Biochemist: Which surface of the target does this nanobody cover?

Structural biologist: A mostly helical face of a TetR/AcrR family transcriptional regulator from Chloroflexota, where hydrophobic patches lie among charged side chains. The structures and outcomes here are all computed predictions about that interface, not measurements.

Biochemist: The target is: MSKQDTTSKHSEEPQETRKRIISAAARVLAEKGYDATTLREISREADAAPGLVHYYFGGKDQLLVEVLKSMGELHMQEGRELLKNVTPERFMEVAFALSATRLAEQPEAYRLRYELFSLGLHNARLSPGVRDLLAEGRDVIGQVVSWGQQLGAVSPSANRDALASLLLAVFDGLALQKMMDPTVDVDAVYQLLAQMIRGLPSDEK

The starting nanobody, numbered sequentially rather than by an antibody scheme, is: QLQLVESGGGLVQAGGSMRLSCAASRNLHGYVLGWHRQAPGKQRELVAKIIGTIPAYADSVKGRFTISRDNTKNTVYLQMNSLKVEDTAVYYCAARRYYLPEEYWGQGTQVTVSS

The predicted pose of the binder on its target:
Amino acid sequence: MSKQDTTSKHSEEPQETRKRIISAAARVLAEKGYDATTLREISREADAAPGLVHYYFGGKDQLLVEVLKSMGELHMQEGRELLKNVTPERFMEVAFALSATRLAEQPEAYRLRYELFSLGLHNARLSPGVRDLLAEGRDVIGQVVSWGQQLGAVSPSANRDALASLLLAVFDGLALQKMMDPTVDVDAVYQLLAQMIRGLPSDEK
Amino acid sequence: QLQLVESGGGLVQAGGSMRLSCAASRNLHGYVLGWHRQAPGKQRELVAKIIGTIPAYADSVKGRFTISRDNTKNTVYLQMNSLKVEDTAVYYCAARRYYLPEEYWGQGTQVTVSS
């Protein structure tokens, strides 16, 4: 069923307007990149008054934080859905295939992500948003790790939070390497990583 | 705007096979693709989904149905084997940009499995 007709925007609540602007921003940023995108273009794409984008988000940088949070959440929702029906033997294979697929299908999301990282490193106003984005990523990956532990695919004694942090570091760093150097064998790295995780001790706490 | 048009439905005897096709109006790179179905008096349910090359299936169709995509033809397929009367439904093609929540749907194609 197709979602929403044009009459919905005339009765929208503020939360719905905010979501519509985030979706429009994601479309424009993915198409044009960060530097070429303006708030006016986003307002036009969202069919929103120019002042509303600034009112809800303050600026393009702050809106980018929210766009990347939204993109990450959708990726993790897809991951959770796909993984709930896999056998323990295939759990890590499928999880890492999803990470490789994100890079292959959405390299622009990684480009925007690295742009935000650079901005956050040099701008104290943006660094809290980047910190939160990374923490949310670790939390969601931690939930996937916990599920892998429940299925017997990941050692139940493995440090969940440390593994989530390690995995996030690999996802971000490996994607950068591949984007800069197409000869990097992402599948081989993930196969090695899966082998290493399978080798973790299954000791009692 | 992405438009999706299903084809290949019809009447088939139990135990038979059928392939559904879904033609898209544009390239499907970067889309999550799926098939859903709605039997009379029931809620629409996911049948199969494909993310890149990674398929997932509802338990009720595992081992019998295969989803695939051909981006050069802007098409997604559902191969349905060992059909059962319980598979009778309207089948809908769905697509979503990987990083956006907005879903696009076809109009549906009827599949009827007779005993």

Is a mutant with I54→D in CDR2 and Y98→Q and Y99→F in CDR3 worth pursuing for binding?

Structural biologist: Binder I54 rests on target L82, A97 and L98. Y98 hydrogen-bonds to target H75 and touches R102 and Q106, while Y99 meets target A30, M71 and Q106. No, predicted binding is far worse, with no reliable pose. Aspartate probably suits that hydrophobic patch poorly, though the edits can't be separated.

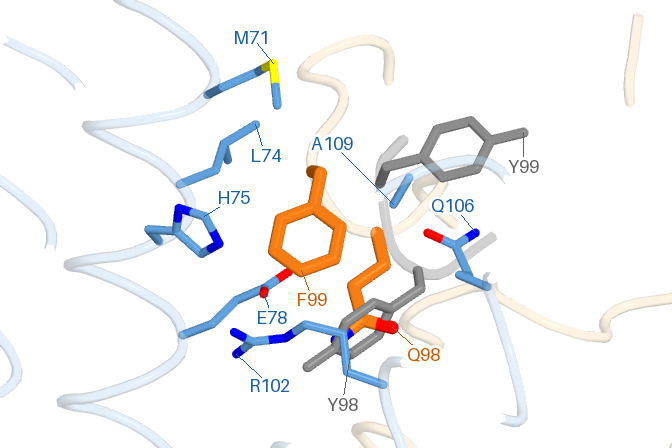
Binder Y99→F and Y98→Q near target M71, H75 and Q106, with old side chains gray, new ones orange and target residues blue. Throughout, dashed lines are the polar contacts of just the one model drawn; only those that persist from model to model count as bonds in the text.

Biochemist: At those same contacts, would I54→V, Y98→K and Y99→F tighten or loosen the grip?

Structural biologist: Loosen it greatly, in the prediction, leaving no credible placement. Valine stays hydrophobic, so charge at 54 can't explain both results. Losing the Y98 contacts or the Y99 hydroxyl may contribute.

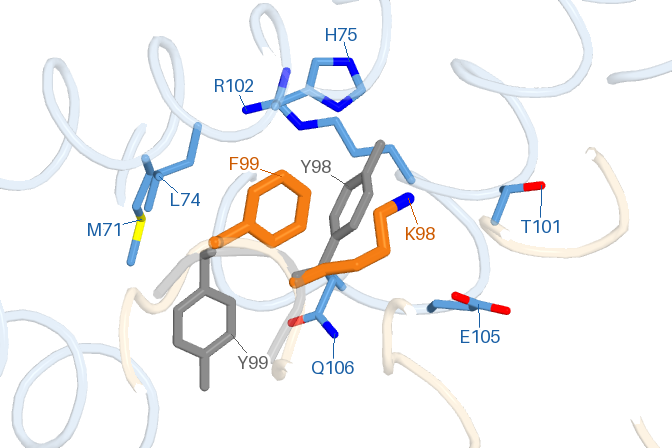
Binder Y99→F and Y98→K near target H75, R102, E105 and Q106.

Biochemist: How do R96→D, Y99→L and P101→N, all in CDR3, affect affinity?

Structural biologist: Besides the Y99 contacts, these involve R96's salt bridge to target E78 and P101's packing against target L74. Predicted affinity drops sharply, and no dependable complex emerges. Aspartate at 96 could repel that glutamate.

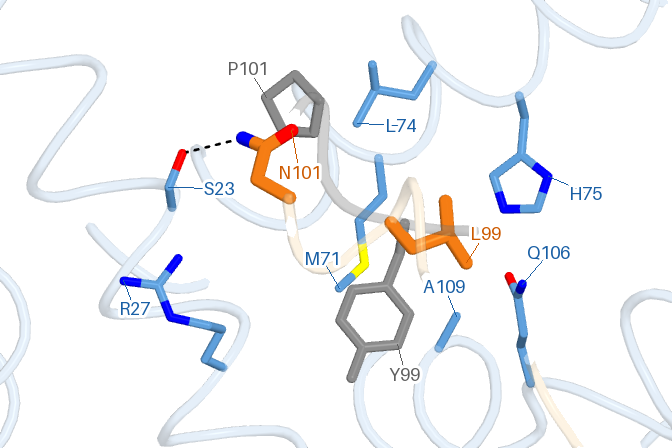
Binder Y99→L and P101→N near target S23, M71, L74 and Q106.

Biochemist: Is H29→I with I54→L and E103→Y worth pursuing?

Structural biologist: H29 in CDR1 touches and hydrogen-bonds to target E105, I54 covers the hydrophobic patch, and E103 in CDR3 has no stable contact. Yes, it's predicted to bind better, and becomes the working design. I29 keeps the packing without the hydrogen bond, L54 covers the same patch, Y103 stays unengaged, and Y98 gains a hydrogen bond to target E105. That bond may help, but no single edit can take credit.

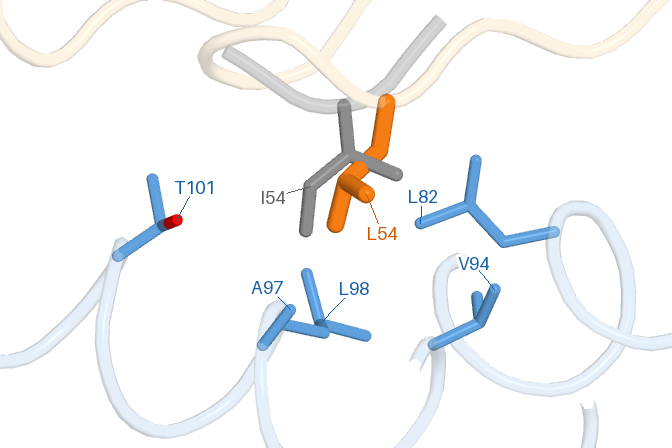
Binder I54→L near target L82, A97 and L98.

Biochemist: Would L54→F alone tighten or loosen the grip?

Structural biologist: The leucine lies against target L82, A97 and L98, and replacing it loosens the modelled grip. Phenylalanine keeps the first two and reaches target V94, but loses L98. The patch seems to fit a branched aliphatic side chain better than a flat ring.

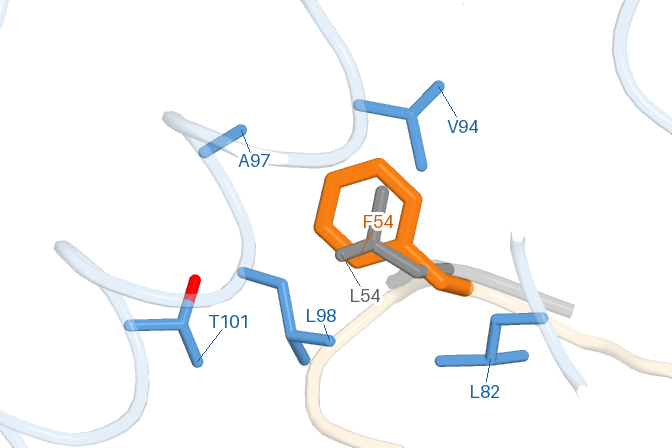
Binder L54→F near target L82, V94, A97 and L98.

Biochemist: What do Y98→V, Y99→L and P101→N do to affinity?

Structural biologist: In the working design, Y98 contacts target R102, E105 and Q106, Y99 touches target M71, and P101 meets target S23 and L74. Computed affinity decreases. V98 retains only Q106, losing the E105 hydrogen bond; L99 touches target M71, Q106 and A109; N101 keeps only L74. Smaller side chains and the loss of proline's rigidity may weaken the loop's fit.

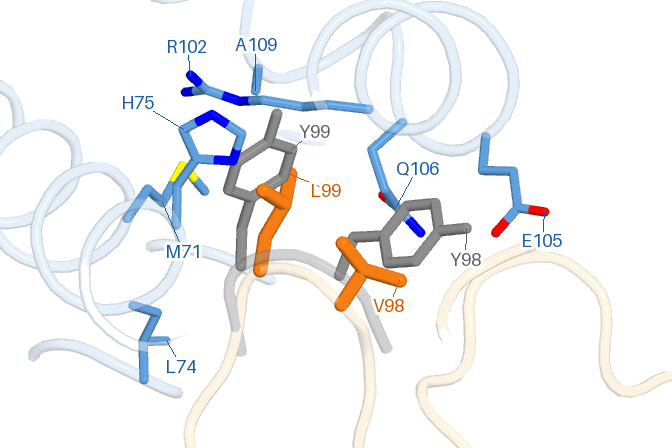
Binder Y99→L and Y98→V near target M71, E105, Q106 and A109.

Biochemist: Is Y31→F in CDR1 worth pursuing?

Structural biologist: Y31 only grazes target E105. Not for binding, which is predicted to be about unchanged, so the tyrosine stays. Phenylalanine makes the same glancing contact, suggesting the hydroxyl adds little.

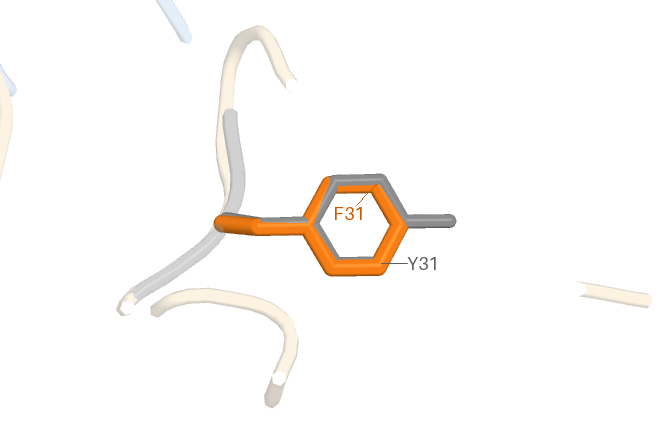
Binder Y31→F, with no target residue close enough to be drawn.

Biochemist: Would Y31→K, R96→L and E102→Y tighten or loosen the hold?

Structural biologist: Y31 is peripheral, but in CDR3, R96 and E102 form salt bridges with target E78 and R27, respectively. The predicted hold is far looser, with no trustworthy pose. Removing both charge pairs at once is a plausible cause.

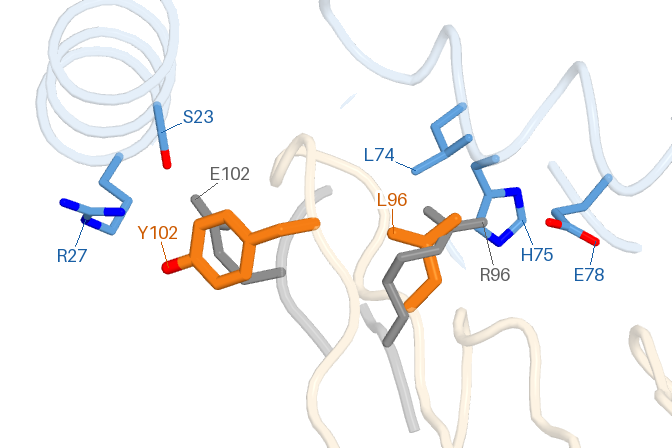
Binder R96→L and E102→Y near target R27, L74 and E78.

Biochemist: How does affinity respond to L54→S, Y99→Q and P101→L?

Structural biologist: All three cover hydrophobic target residues: L54 the patch around L82, Y99 the side chain of M71, and P101 that of L74. Expected affinity falls steeply, and the nanobody can't be placed with confidence. Polar serine and glutamine probably make poor partners for those greasy surfaces.

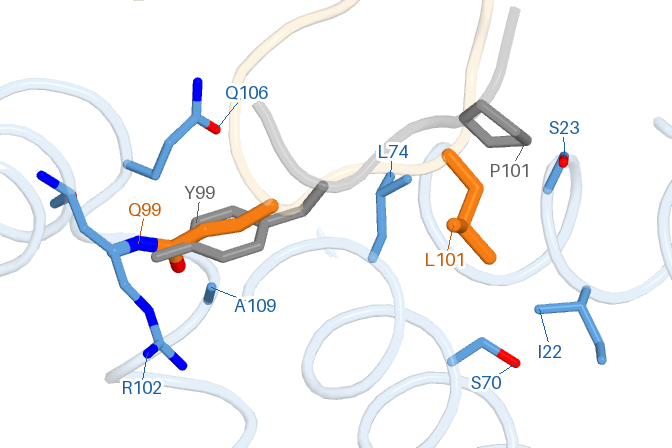
Binder Y99→Q and P101→L near target S23, L74 and Q106.

Biochemist: Is the mutant with Y31→K and V32→K in CDR1 and Y57→L in CDR2 worth pursuing?

Structural biologist: V32 sits against target E78, while Y31 and Y57 just brush target E105 and N85. No, it's predicted to bind far worse. K32 adds a salt bridge to E78 and K31 still grazes E105, but L57 has no stable contact and binder I29 loses its packing. These contacts don't readily explain so large a drop.

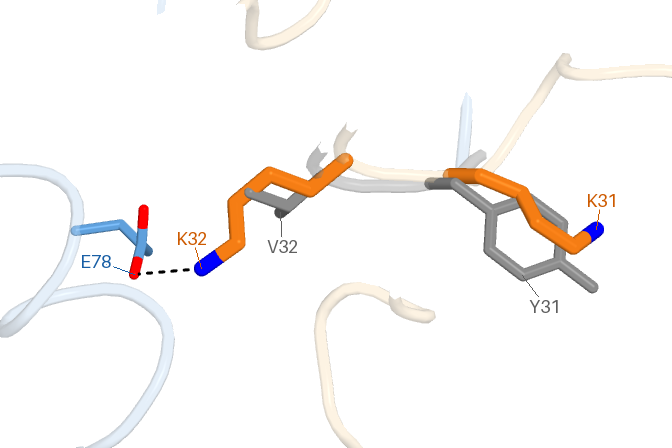
Binder V32→K and Y31→K with target E78.

Biochemist: Would G30→V, R96→N and E102→A tighten or loosen the grip?

Structural biologist: G30 in CDR1 makes a backbone hydrogen bond to target E105, and the other two bridge to target E78 and R27. The computed grip loosens greatly, with no reliable complex. Again both charge pairs are removed, and valine may not tolerate the backbone shape that glycine allows.

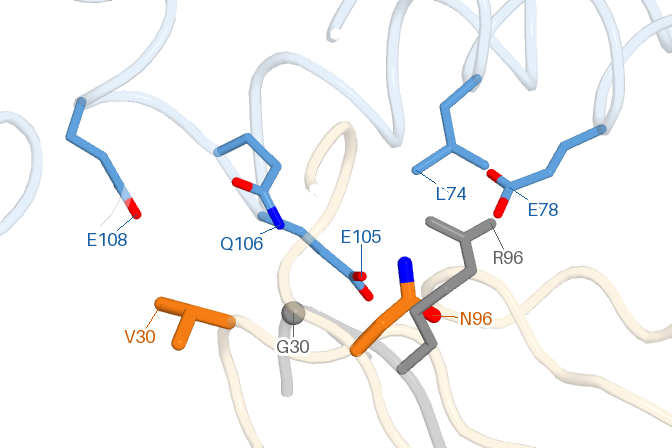
Binder G30→V and R96→N near target E78, E105 and E108.

Biochemist: What is the effect on affinity of G30→H, I51→R and P101→L?

Structural biologist: G30 bonds to target E105, I51 in CDR2 nestles against target E78, L82 and L98, and P101 touches target S23 and L74. Predicted affinity is far lower, and no convincing pose appears. Arginine may be too long and polar beside those leucines, while replacing glycine and proline could reshape the loops.

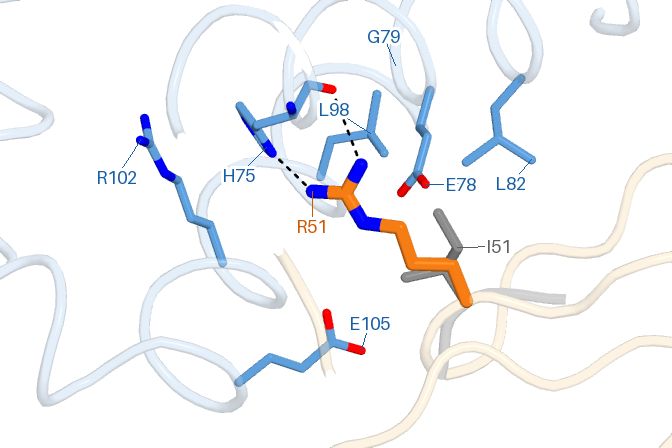
Binder I51→R near target E78, L82 and L98.

Biochemist: Is Y98→R alone worth pursuing?

Structural biologist: The tyrosine lies against target R102, E105 and Q106 and hydrogen-bonds to E105. Yes, predicted binding improves, and R98 joins the working design. It forms salt bridges with target E78 and E105, hydrogen-bonds to the side chain and backbone of target T101, and packs against T101, E105 and Q106. Binder K49 also gains packing against target E81. A long cation spanning two glutamates apparently outweighs the losses: binder I29 and G30 let go of E105, and R96 loses its bridge to E78.

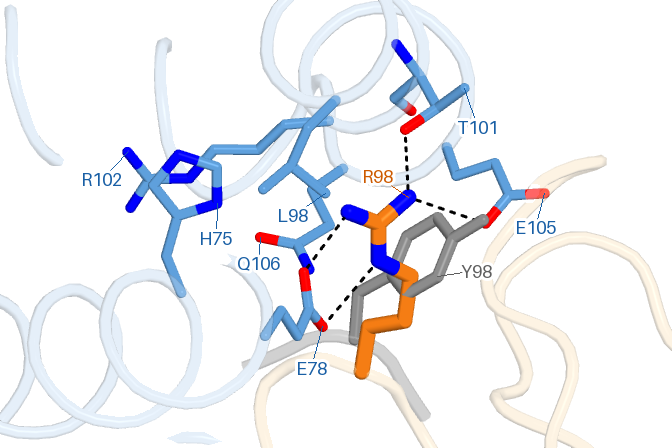
Binder Y98→R near target E78, T101, E105 and Q106.

Biochemist: Would T53→K and A56→D in CDR2, with Y99→G, tighten or loosen the hold?

Structural biologist: T53 has no stable contact, A56 skims target E81 and L82, and Y99 now lies across target A26, A30, M71 and E108. Loosen it, the prediction says. D56 touches L82 and hydrogen-bonds to target N85, K53 stays unengaged, and G99 hardly reaches the target. Elsewhere, contacts shift both ways: CDR1 regains target E105, for instance, while R98 loses its bond to the target T101 backbone. Losing the aromatic ring is the likeliest cost.

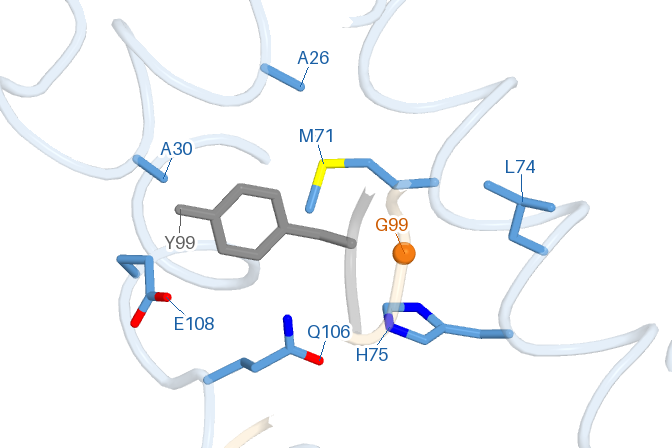
Binder Y99→G near target A26, A30, M71 and E108.

Biochemist: How do I29→H, V32→A and L54→I affect affinity?

Structural biologist: I29 now has no stable contact, V32 only grazes target E78, and L54 covers its usual patch. Predicted affinity increases, making this the working design. H29 hydrogen-bonds to the backbone of target A104 and leans on E105, A32 has no lasting contact, and I54 keeps the patch. Binder R96 also regains its bridge to E78. The added polar contacts may explain the gain, though none of the edits is isolated here.

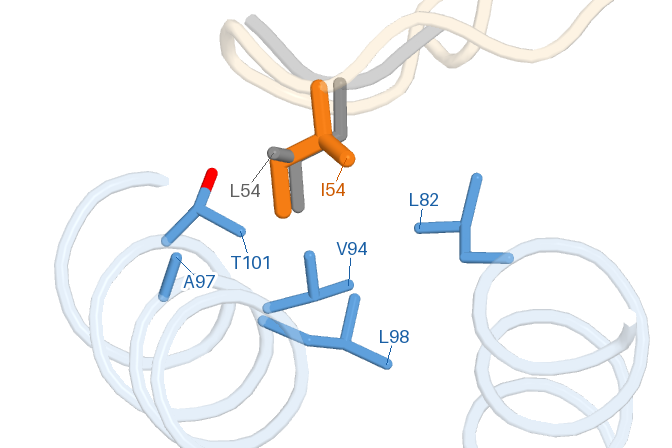
Binder L54→I near target L82, A97 and L98.

Biochemist: Is I54→L by itself worth pursuing?

Structural biologist: I54 touches target L82, A97 and L98. Not for binding; the prediction is about the same, so isoleucine stays. Leucine meets the same residues, which suggests that the earlier gains involving this swap came from the accompanying edits.

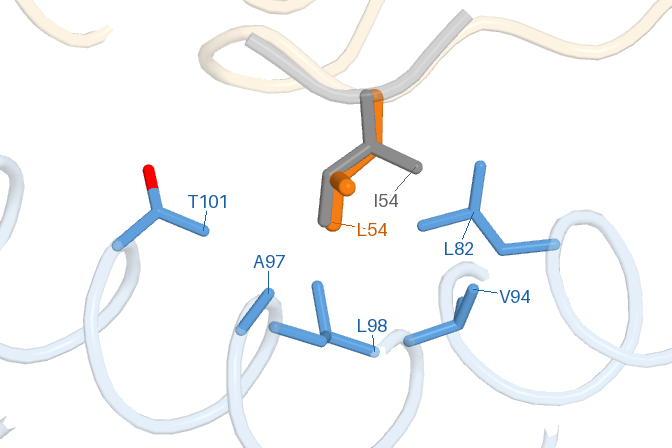
Binder I54→L near target L82, V94, A97 and L98.

Biochemist: Which design is best overall?

Structural biologist: The working design, which differs from the start by V32→A, Y98→R and E103→Y. It's predicted to bind far better than the start, with a confidently modelled interface.

Its sequence is: QLQLVESGGGLVQAGGSMRLSCAASRNLHGYALGWHRQAPGKQRELVAKIIGTIPAYADSVKGRFTISRDNTKNTVYLQMNSLKVEDTAVYYCAARRRYLPEYYWGQGTQVTVSS

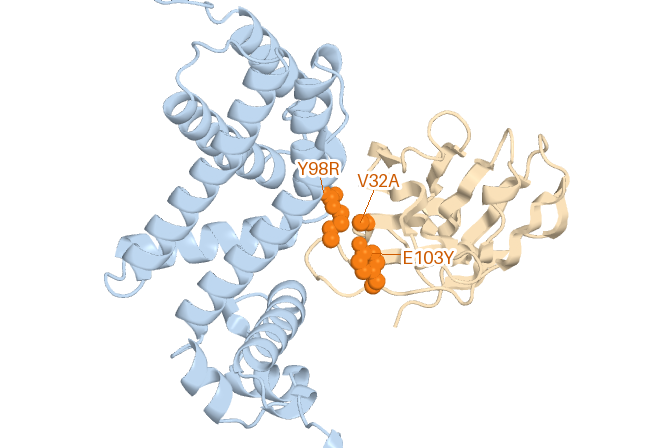
The whole final complex, with the target pale blue, the binder pale orange and side chains that differ from the start as orange spheres.

Biochemist: So what does this target want from a binder?

Structural biologist: The predictions favor well-placed positive charges facing its glutamates: binder R98 between target E78 and E105, R96 at target E78, and K49 at target E81. R98 has the clearest support, from a single edit. Binder H29 adds a hydrogen bond to the target backbone.

They also favor hydrophobic cover around those charges: isoleucine or leucine at binder 54 on target L82, A97 and L98, with I51 alongside. In CDR3, Y99 covers target A26, A30 and M71, L100 rests on target R27, and P101 meets target L74.

They disfavor phenylalanine at binder 54. On the weaker evidence of combined edits, they also argue against polar residues there, arginine at 51, shrinking Y99, or replacing G30, R96 or P101. An extra salt bridge is no guarantee either: the mutant carrying K32 makes one and is still predicted to bind far worse.